# Side-chain substitutions in a minibinder against a PLAT domain protein

The surface covered by the binder consisted mainly of β-strands, with a few adjoining loops, on a PLAT domain-containing protein from Bacteroidota. The sequence used may represent one domain of that protein.

Target sequence: MKKDINFPAVTDVKIAIGKTIDDKGESDWYVYIINNKPIALNTVMIVSNASEEQSGGGRKTSTLRHSIEGLEPNTFAKVERIDPAVFSFYNQFWVSFYIGSELFDKKFTIEPFSEWEIADIEELEMQGKVAD

Starting design, a helical minibinder of 69 residues: DELLEELLEVAKDLFEFFQERFPGLTEGYYELMIEQMIEYVGEYDDPQEKFRALMRFLTRFFQWFKNNQ

This is the structural model for those sequences.
């Protein structure tokens, strides 16, 4: 028997992969969470994996696991480094957080892409790929 | 099963992550969390639904801990 039959919609929150250049001039790729809401997110939890198929089938990679106690309004946070070798896979991100006493969760997906398909991400002031 | 092992690994990693910020998250809390997590995610059959349930459970658990310190 399901405990929850309705899930609150998640708006104004993004997951993105962003590209920076390290101190050796090499590309450095991170996952970011972007809070475009005018209120803080509390107890943010992020888990991800990469797989050949959107269903999760085929070859899979290790999962990314991170948490943020509080994410301030209208800001972003660096989550974890991501290896560009997984960009040819479906990258799925399971995100949950509190606003007050209300729990929100959403699955974000980045479809397979090539490094030349990245675009400007205004919130991050870098180029990358935003999840759907 | 393999799915349960993956869910347990995620829970352990996130507990350890939170423990770094909240030293009061002792081993007794870990055992409680794992017992309740297994019961909660076990109410769902589909793997993606289990992952979503895991995220809700962990977030509720850590928020509860923060609120009761």

All structures and binding outcomes described here were computed, and none was measured experimentally. Each step mutated the template, the highest-ranked binder up to that point, and was compared with it. Mutations were carried forward only where stated.

## 1. R56F

Binder R56, in helix 3, was changed to phenylalanine. Its contacts were unknown because the starting design could not be placed reliably on the target. The variant ranked lower. Its placement was also uncertain, leaving no structural explanation.

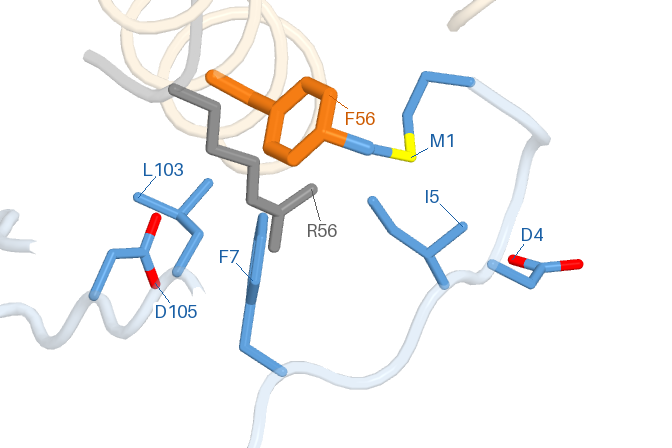
R56F near target F7, L103 and D105, with the old side chain in gray, the new one in orange and target residues in blue. Only one of the repeated predictions is pictured each time, with dashes for its possible hydrogen bonds; the text goes by what most predictions agree on, which may be fewer bonds.

## 2. L14Y

Tyrosine replaced L14 in helix 1, whose contacts were likewise undefined. Predicted affinity was essentially unchanged. The variant did adopt a defined pose, with Y14 against target M45, V47 and R65 and hydrogen-bonded to the backbone of I46 and H66, but it was not retained.

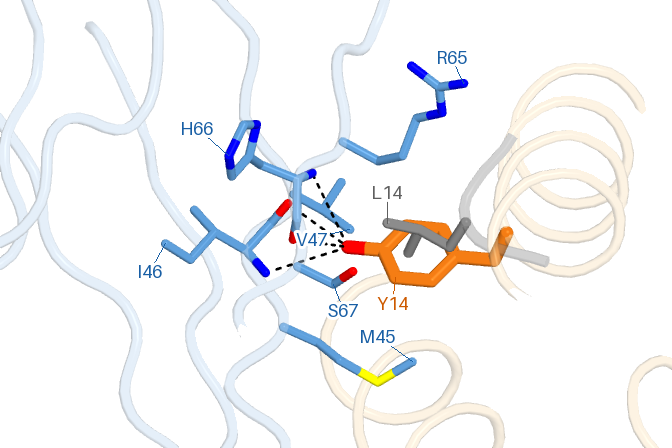
L14Y with target M45, I46, V47, R65 and H66.

## 3. E9D and F22L

E9D shortened an acidic side chain in helix 1, and F22L removed an aromatic ring from the following loop. Neither position had assignable contacts. The pair gave a poorer predicted binder. No reliable pose emerged, and the two effects could not be separated.

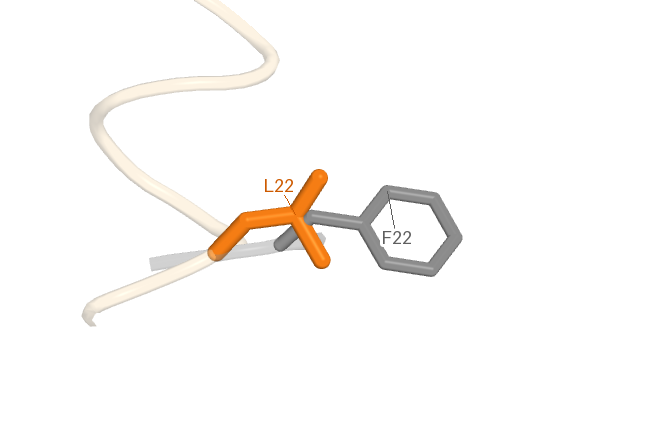
F22L, with the earlier binder superimposed on the new pose and no target residue near enough to draw.

## 4. F22Y

Loop residue F22, still without known partners, received a hydroxyl group. Predicted affinity increased, and this variant became the template. The binder now had a defined pose in which Y22 hydrogen-bonded to target E69, a pairing that probably helped fix the loop in place.

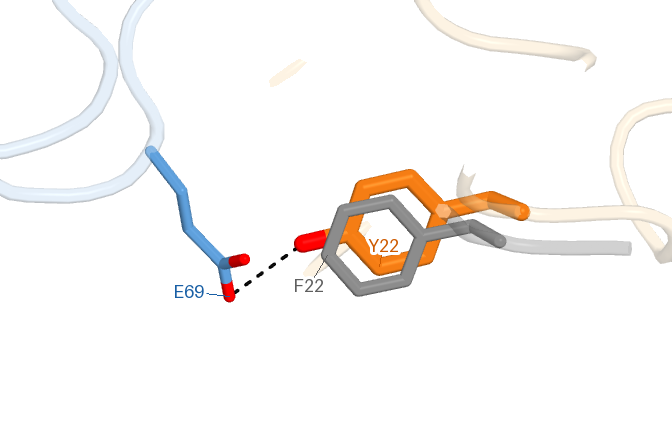
F22Y beside target E69.

## 5. T59V and R60M

Two mutations were made in helix 3, T59V and R60M. T59 had touched target T43, M45, S96, F97, Y98 and L103 and hydrogen-bonded to S96, while R60 had contacted target M1 and formed a salt bridge with D4. The variant ranked far lower and had no dependable pose. Losing either polar interaction could have contributed.

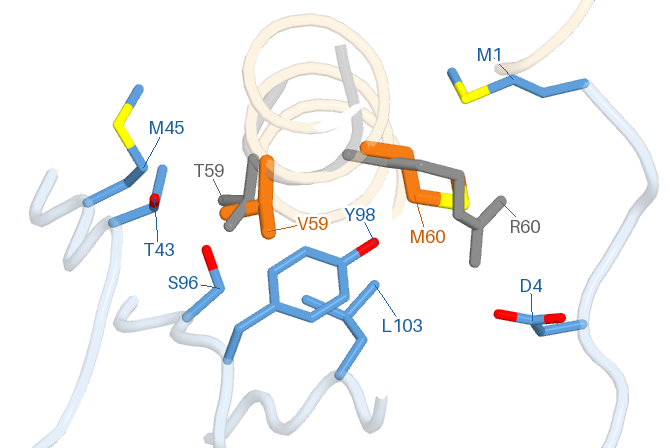
T59V and R60M overlaid on the template's pose, near target M1, D4, M45, S96 and Y98.

## 6. E43Q and Y44R

E43Q neutralized a helix 2 residue with no persistent target contact, and Y44R replaced a loop tyrosine that lay against target K3. Predicted affinity decreased sharply, and the binder's position became uncertain. Repulsion between the arginine and target K3 was a possible cause, although neither mutation was tested alone.

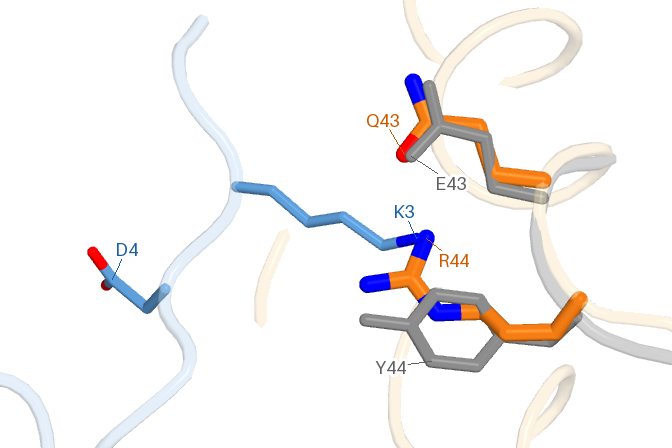
Y44R and E43Q overlaid on the template's pose, with target K3 and D4.

## 7. F51M

Methionine replaced F51, a helix 3 residue resting on target W94. The variant was predicted to bind more tightly and was carried forward. M51 still touched W94. Binder Q48 and R52 gained hydrogen bonds to the target backbone at Q54 and D105, respectively, although R52 lost its packing against D105. The more flexible side chain may have let the helix settle better against the strands.

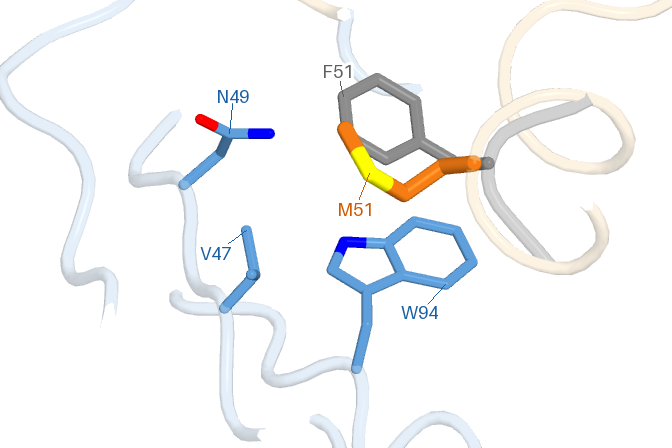
F51M with target V47, N49 and W94.

## 8. Y22F

Binder Y22, hydrogen-bonded to target E69, was returned to phenylalanine. The variant ranked lower. The ring still touched E69 but could not form the bond, and binder F18 lost contact with target S67. As in step 4, the hydroxyl appeared to make the difference.

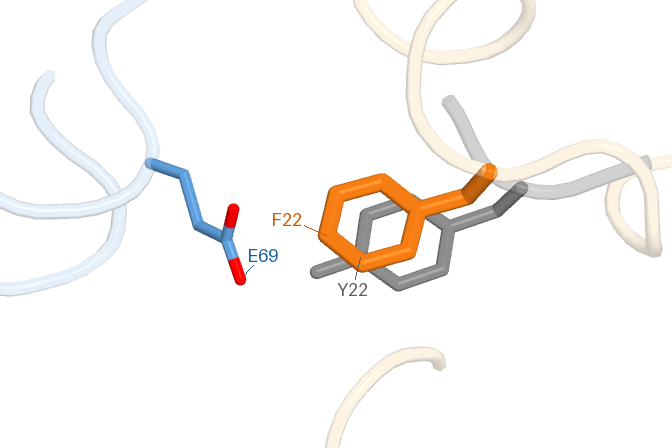
Y22F beside target E69.

## 9. Q63L

Leucine replaced Q63 in helix 3, which had hydrogen-bonded to target T43 and leaned on Y98. The result was a much poorer predicted binder. L63 touched target Y98, S101 and L103, but the T43 bond disappeared, as did the bond from the backbone of binder M55 to target S96. Extra nonpolar contact apparently could not compensate.

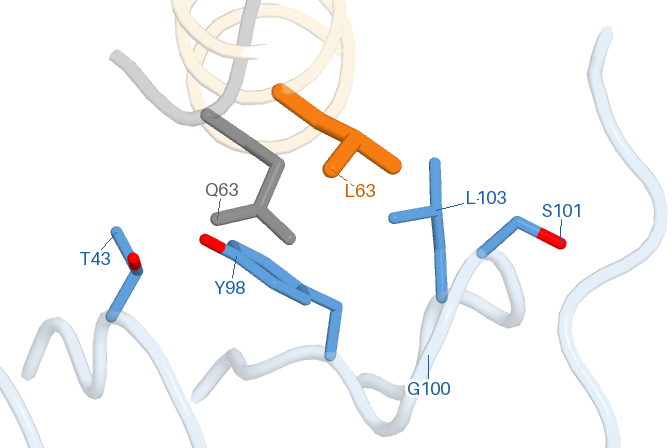
Q63L with target T43, Y98, S101 and L103.

## 10. T59M

Binder T59, hydrogen-bonded to target S96 and surrounded by M45, Y98 and their neighbors, was mutated alone to methionine. Predicted affinity decreased greatly. M59 kept the same neighbors and bonded to Y98 through its backbone, but the S96 bond was lost, along with that between binder Y22 and target E69. The longer side chain probably displaced the binder.

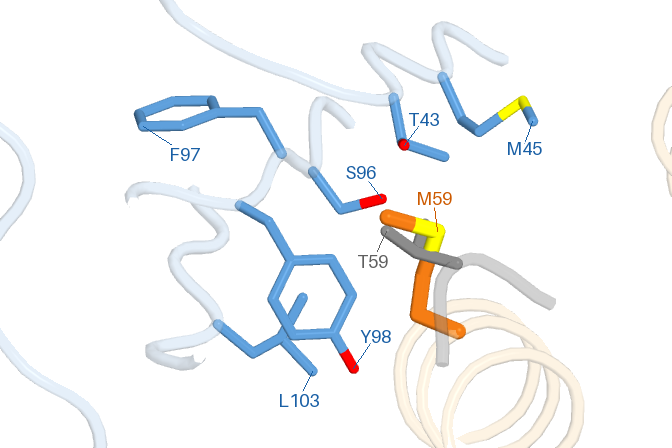
T59M among target T43, M45, S96, F97, Y98 and L103.

## 11. D13W

Tryptophan replaced D13 in helix 1, the salt-bridge partner of target R65. The variant was predicted to bind far more weakly and could not be positioned with confidence. Loss of the charge pair, the added bulk, or both were plausible causes.

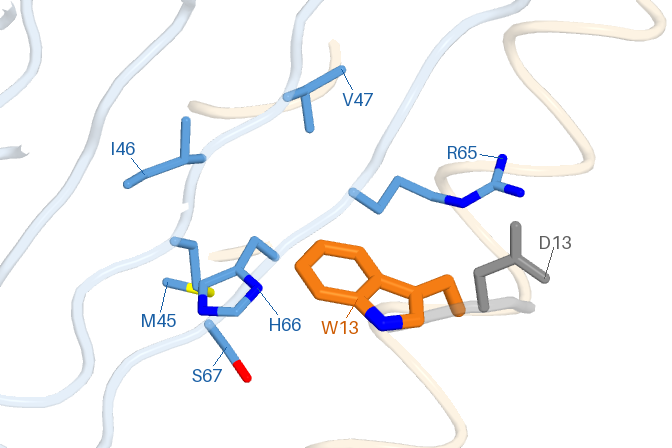
D13W with target V47, R65, H66 and S67.

## 12. M55F and K66S

M55F and K66S were combined in helix 3. M55 had nestled among target M45, I46, V47 and W94, and K66 had hydrogen-bonded to target T43. The variant ranked much lower, with no trustworthy pose. A rigid ring may have fitted poorly at position 55, but shortening the lysine could also have mattered.

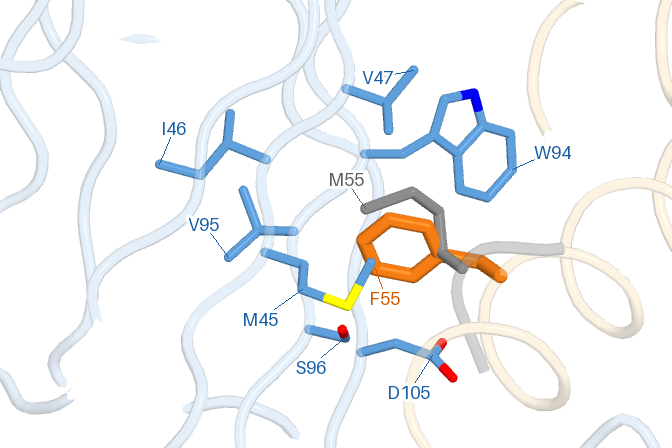
M55F with target M45, I46, V47, W94 and S96.

## 13. R52K

Lysine replaced R52 in helix 3, which had touched target W94 and engaged D105 through both a salt bridge and a hydrogen bond to its backbone. Predicted affinity decreased steeply. K52 kept only the W94 contact. Positive charge alone seemed insufficient, probably because arginine reaches farther and donates hydrogen bonds from several nitrogens.

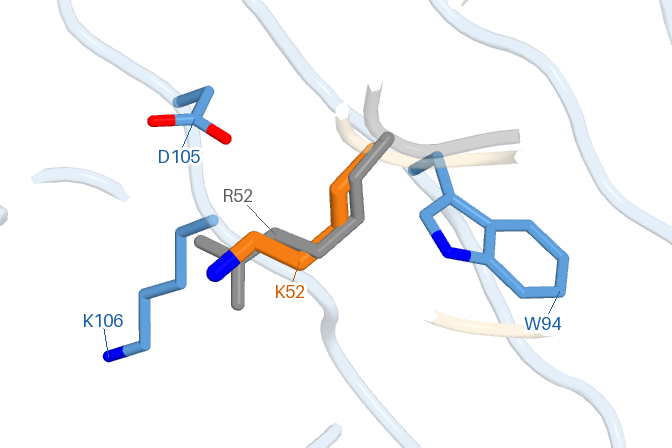
R52K with target W94, D105 and K106.

## 14. R56E

This mutation reversed the charge of binder R56, which lay against target F7 and L103 and formed a second salt bridge with D105. The variant was a far poorer predicted binder and lacked a defined pose. The new carboxylate was probably repelled by D105.

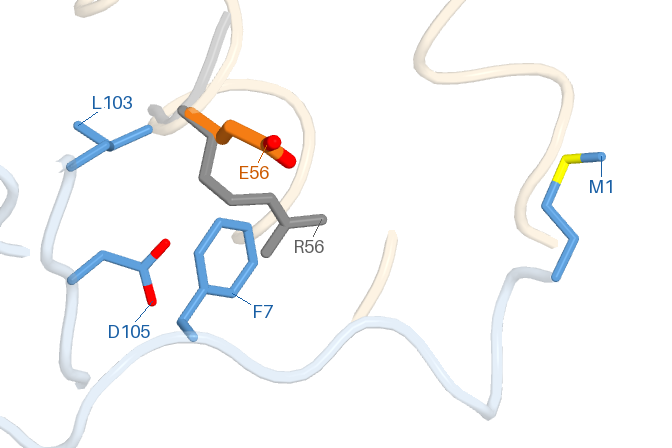
R56E with target F7, L103 and D105.

## 15. V10I

V10 in helix 1, in contact with target V47 and R65, was enlarged to isoleucine. The variant ranked higher and became the template. I10 had the same partners, so the contacts did not explain the gain, though the extra carbon may have filled the space more completely.

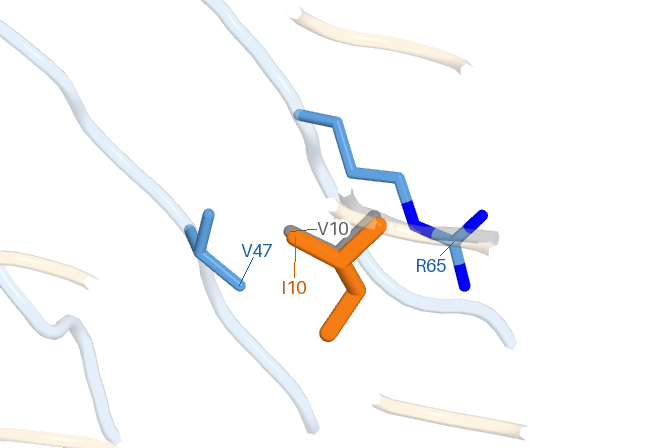
V10I with target V47 and R65.

## 16. R56L and Q63M

R56L and Q63M placed nonpolar side chains where the binder had paired with target D105 and T43, respectively. The variant was predicted to bind more weakly. Both positions kept their packing partners, but the salt bridge and hydrogen bond were gone, and either loss could have been responsible. The decrease was milder than for Q63L alone, for reasons the contacts left unclear.

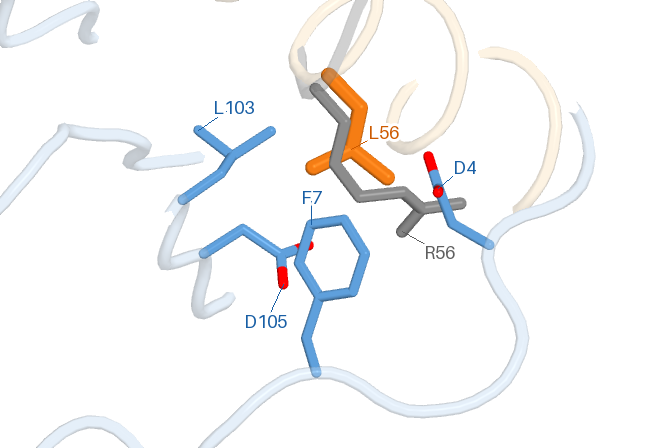
R56L with target D4, F7, L103 and D105.

## 17. M55W

Binder M55, seated against target M45, I46, V47 and W94, was changed alone to tryptophan. Predicted affinity decreased substantially, and no reliable pose remained. Together with step 12, this suggested that the hydrophobic patch accommodated a slender, flexible chain better than an aromatic ring.

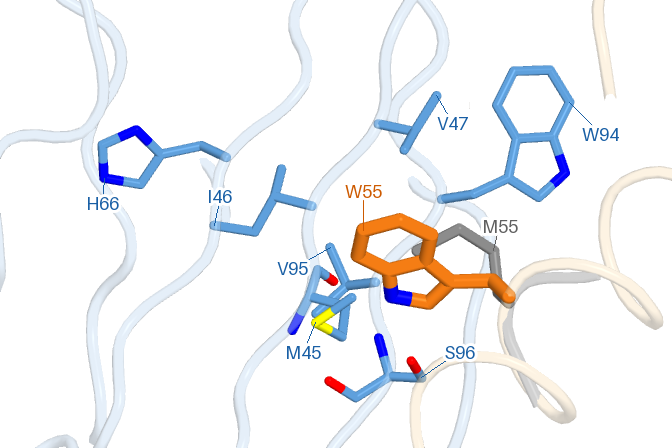
M55W overlaid on the template's pose, among target M45, I46, V47 and W94.

## 18. F18E and Y40F

F18E in helix 1 was paired with Y40F in helix 2. F18 had touched target T43, M45 and S67, whereas Y40 had no lasting target contact. The variant was a better predicted binder, and both mutations were kept. E18 still touched M45 and hydrogen-bonded to S67, while binder R21 gained bonds to the side chain and backbone of S67. This polar network offered a likely explanation, but an indirect effect of F40 could not be excluded.

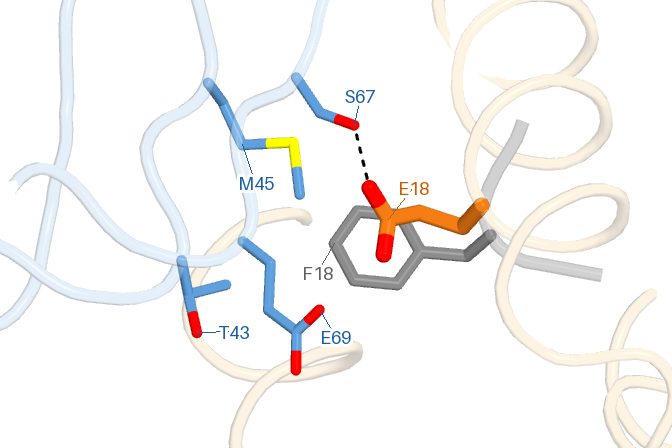
F18E with target T43, M45, S67 and E69.

## 19. F62M

Methionine replaced F62 in helix 3, which rested on target M45. The variant ranked about level with the template and was not adopted. M62 preserved the contact, while binder L58 gained contact with M45 and binder L14 and T59 lost it. Either hydrophobic side chain appeared adequate here.

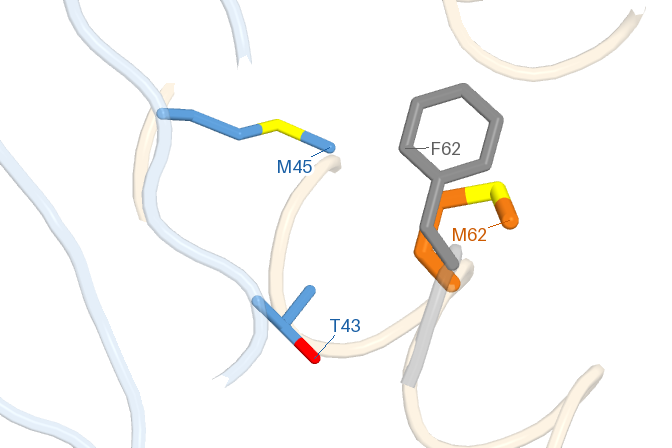
F62M with target T43 and M45.

## The highest-ranked design

The variant from step 18 was the best of the series. It carried V10I, F18E, F22Y, Y40F and F51M, ranked far above the starting design, and had a confidently predicted interface.

Final sequence: DELLEELLEIAKDLFEFEQERYPGLTEGYYELMIEQMIEFVGEYDDPQEKMRALMRFLTRFFQWFKNNQ

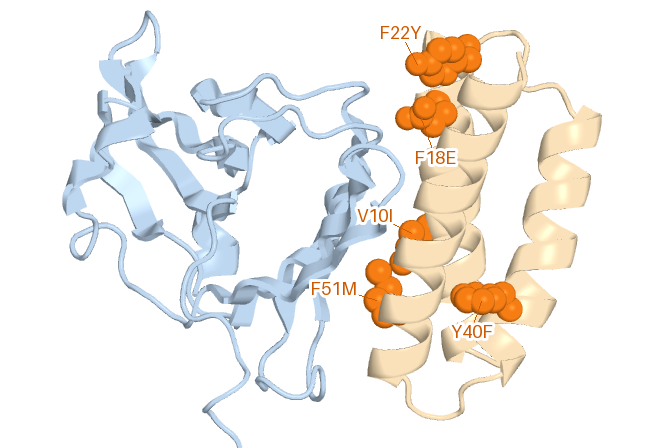
The final complex, with the target in pale blue, the binder in pale orange and side chains that differ from the start as orange spheres.

## What the target favored in a binder

The predictions favored a hydrophobic center bordered by specific polar pairs. Binder I10, L14, M51, M55 and F62 together covered target M45, V47 and W94. Isoleucine was preferred to valine at position 10, and methionine to the aromatic residues tried at 51 and 55. Positions 14 and 62 tolerated tyrosine and methionine, respectively.

In helix 3, the predictions favored a small hydroxyl-bearing threonine at 59 for target S96, glutamine at 63 for target T43, and arginines at 52 and 56 for target D105. In helix 1 and its adjoining loop, they favored aspartate at 13 opposite target R65 and tyrosine at 22 opposite target E69. Glutamate at 18 also appeared to suit target S67, although it was tested only with Y40F.

The changes to avoid, according to the predictions, were added bulk at binder positions 13, 55 and 59, lysine at 52, negative charge at 56, and nonpolar replacements for these polar partners, even where packing was preserved.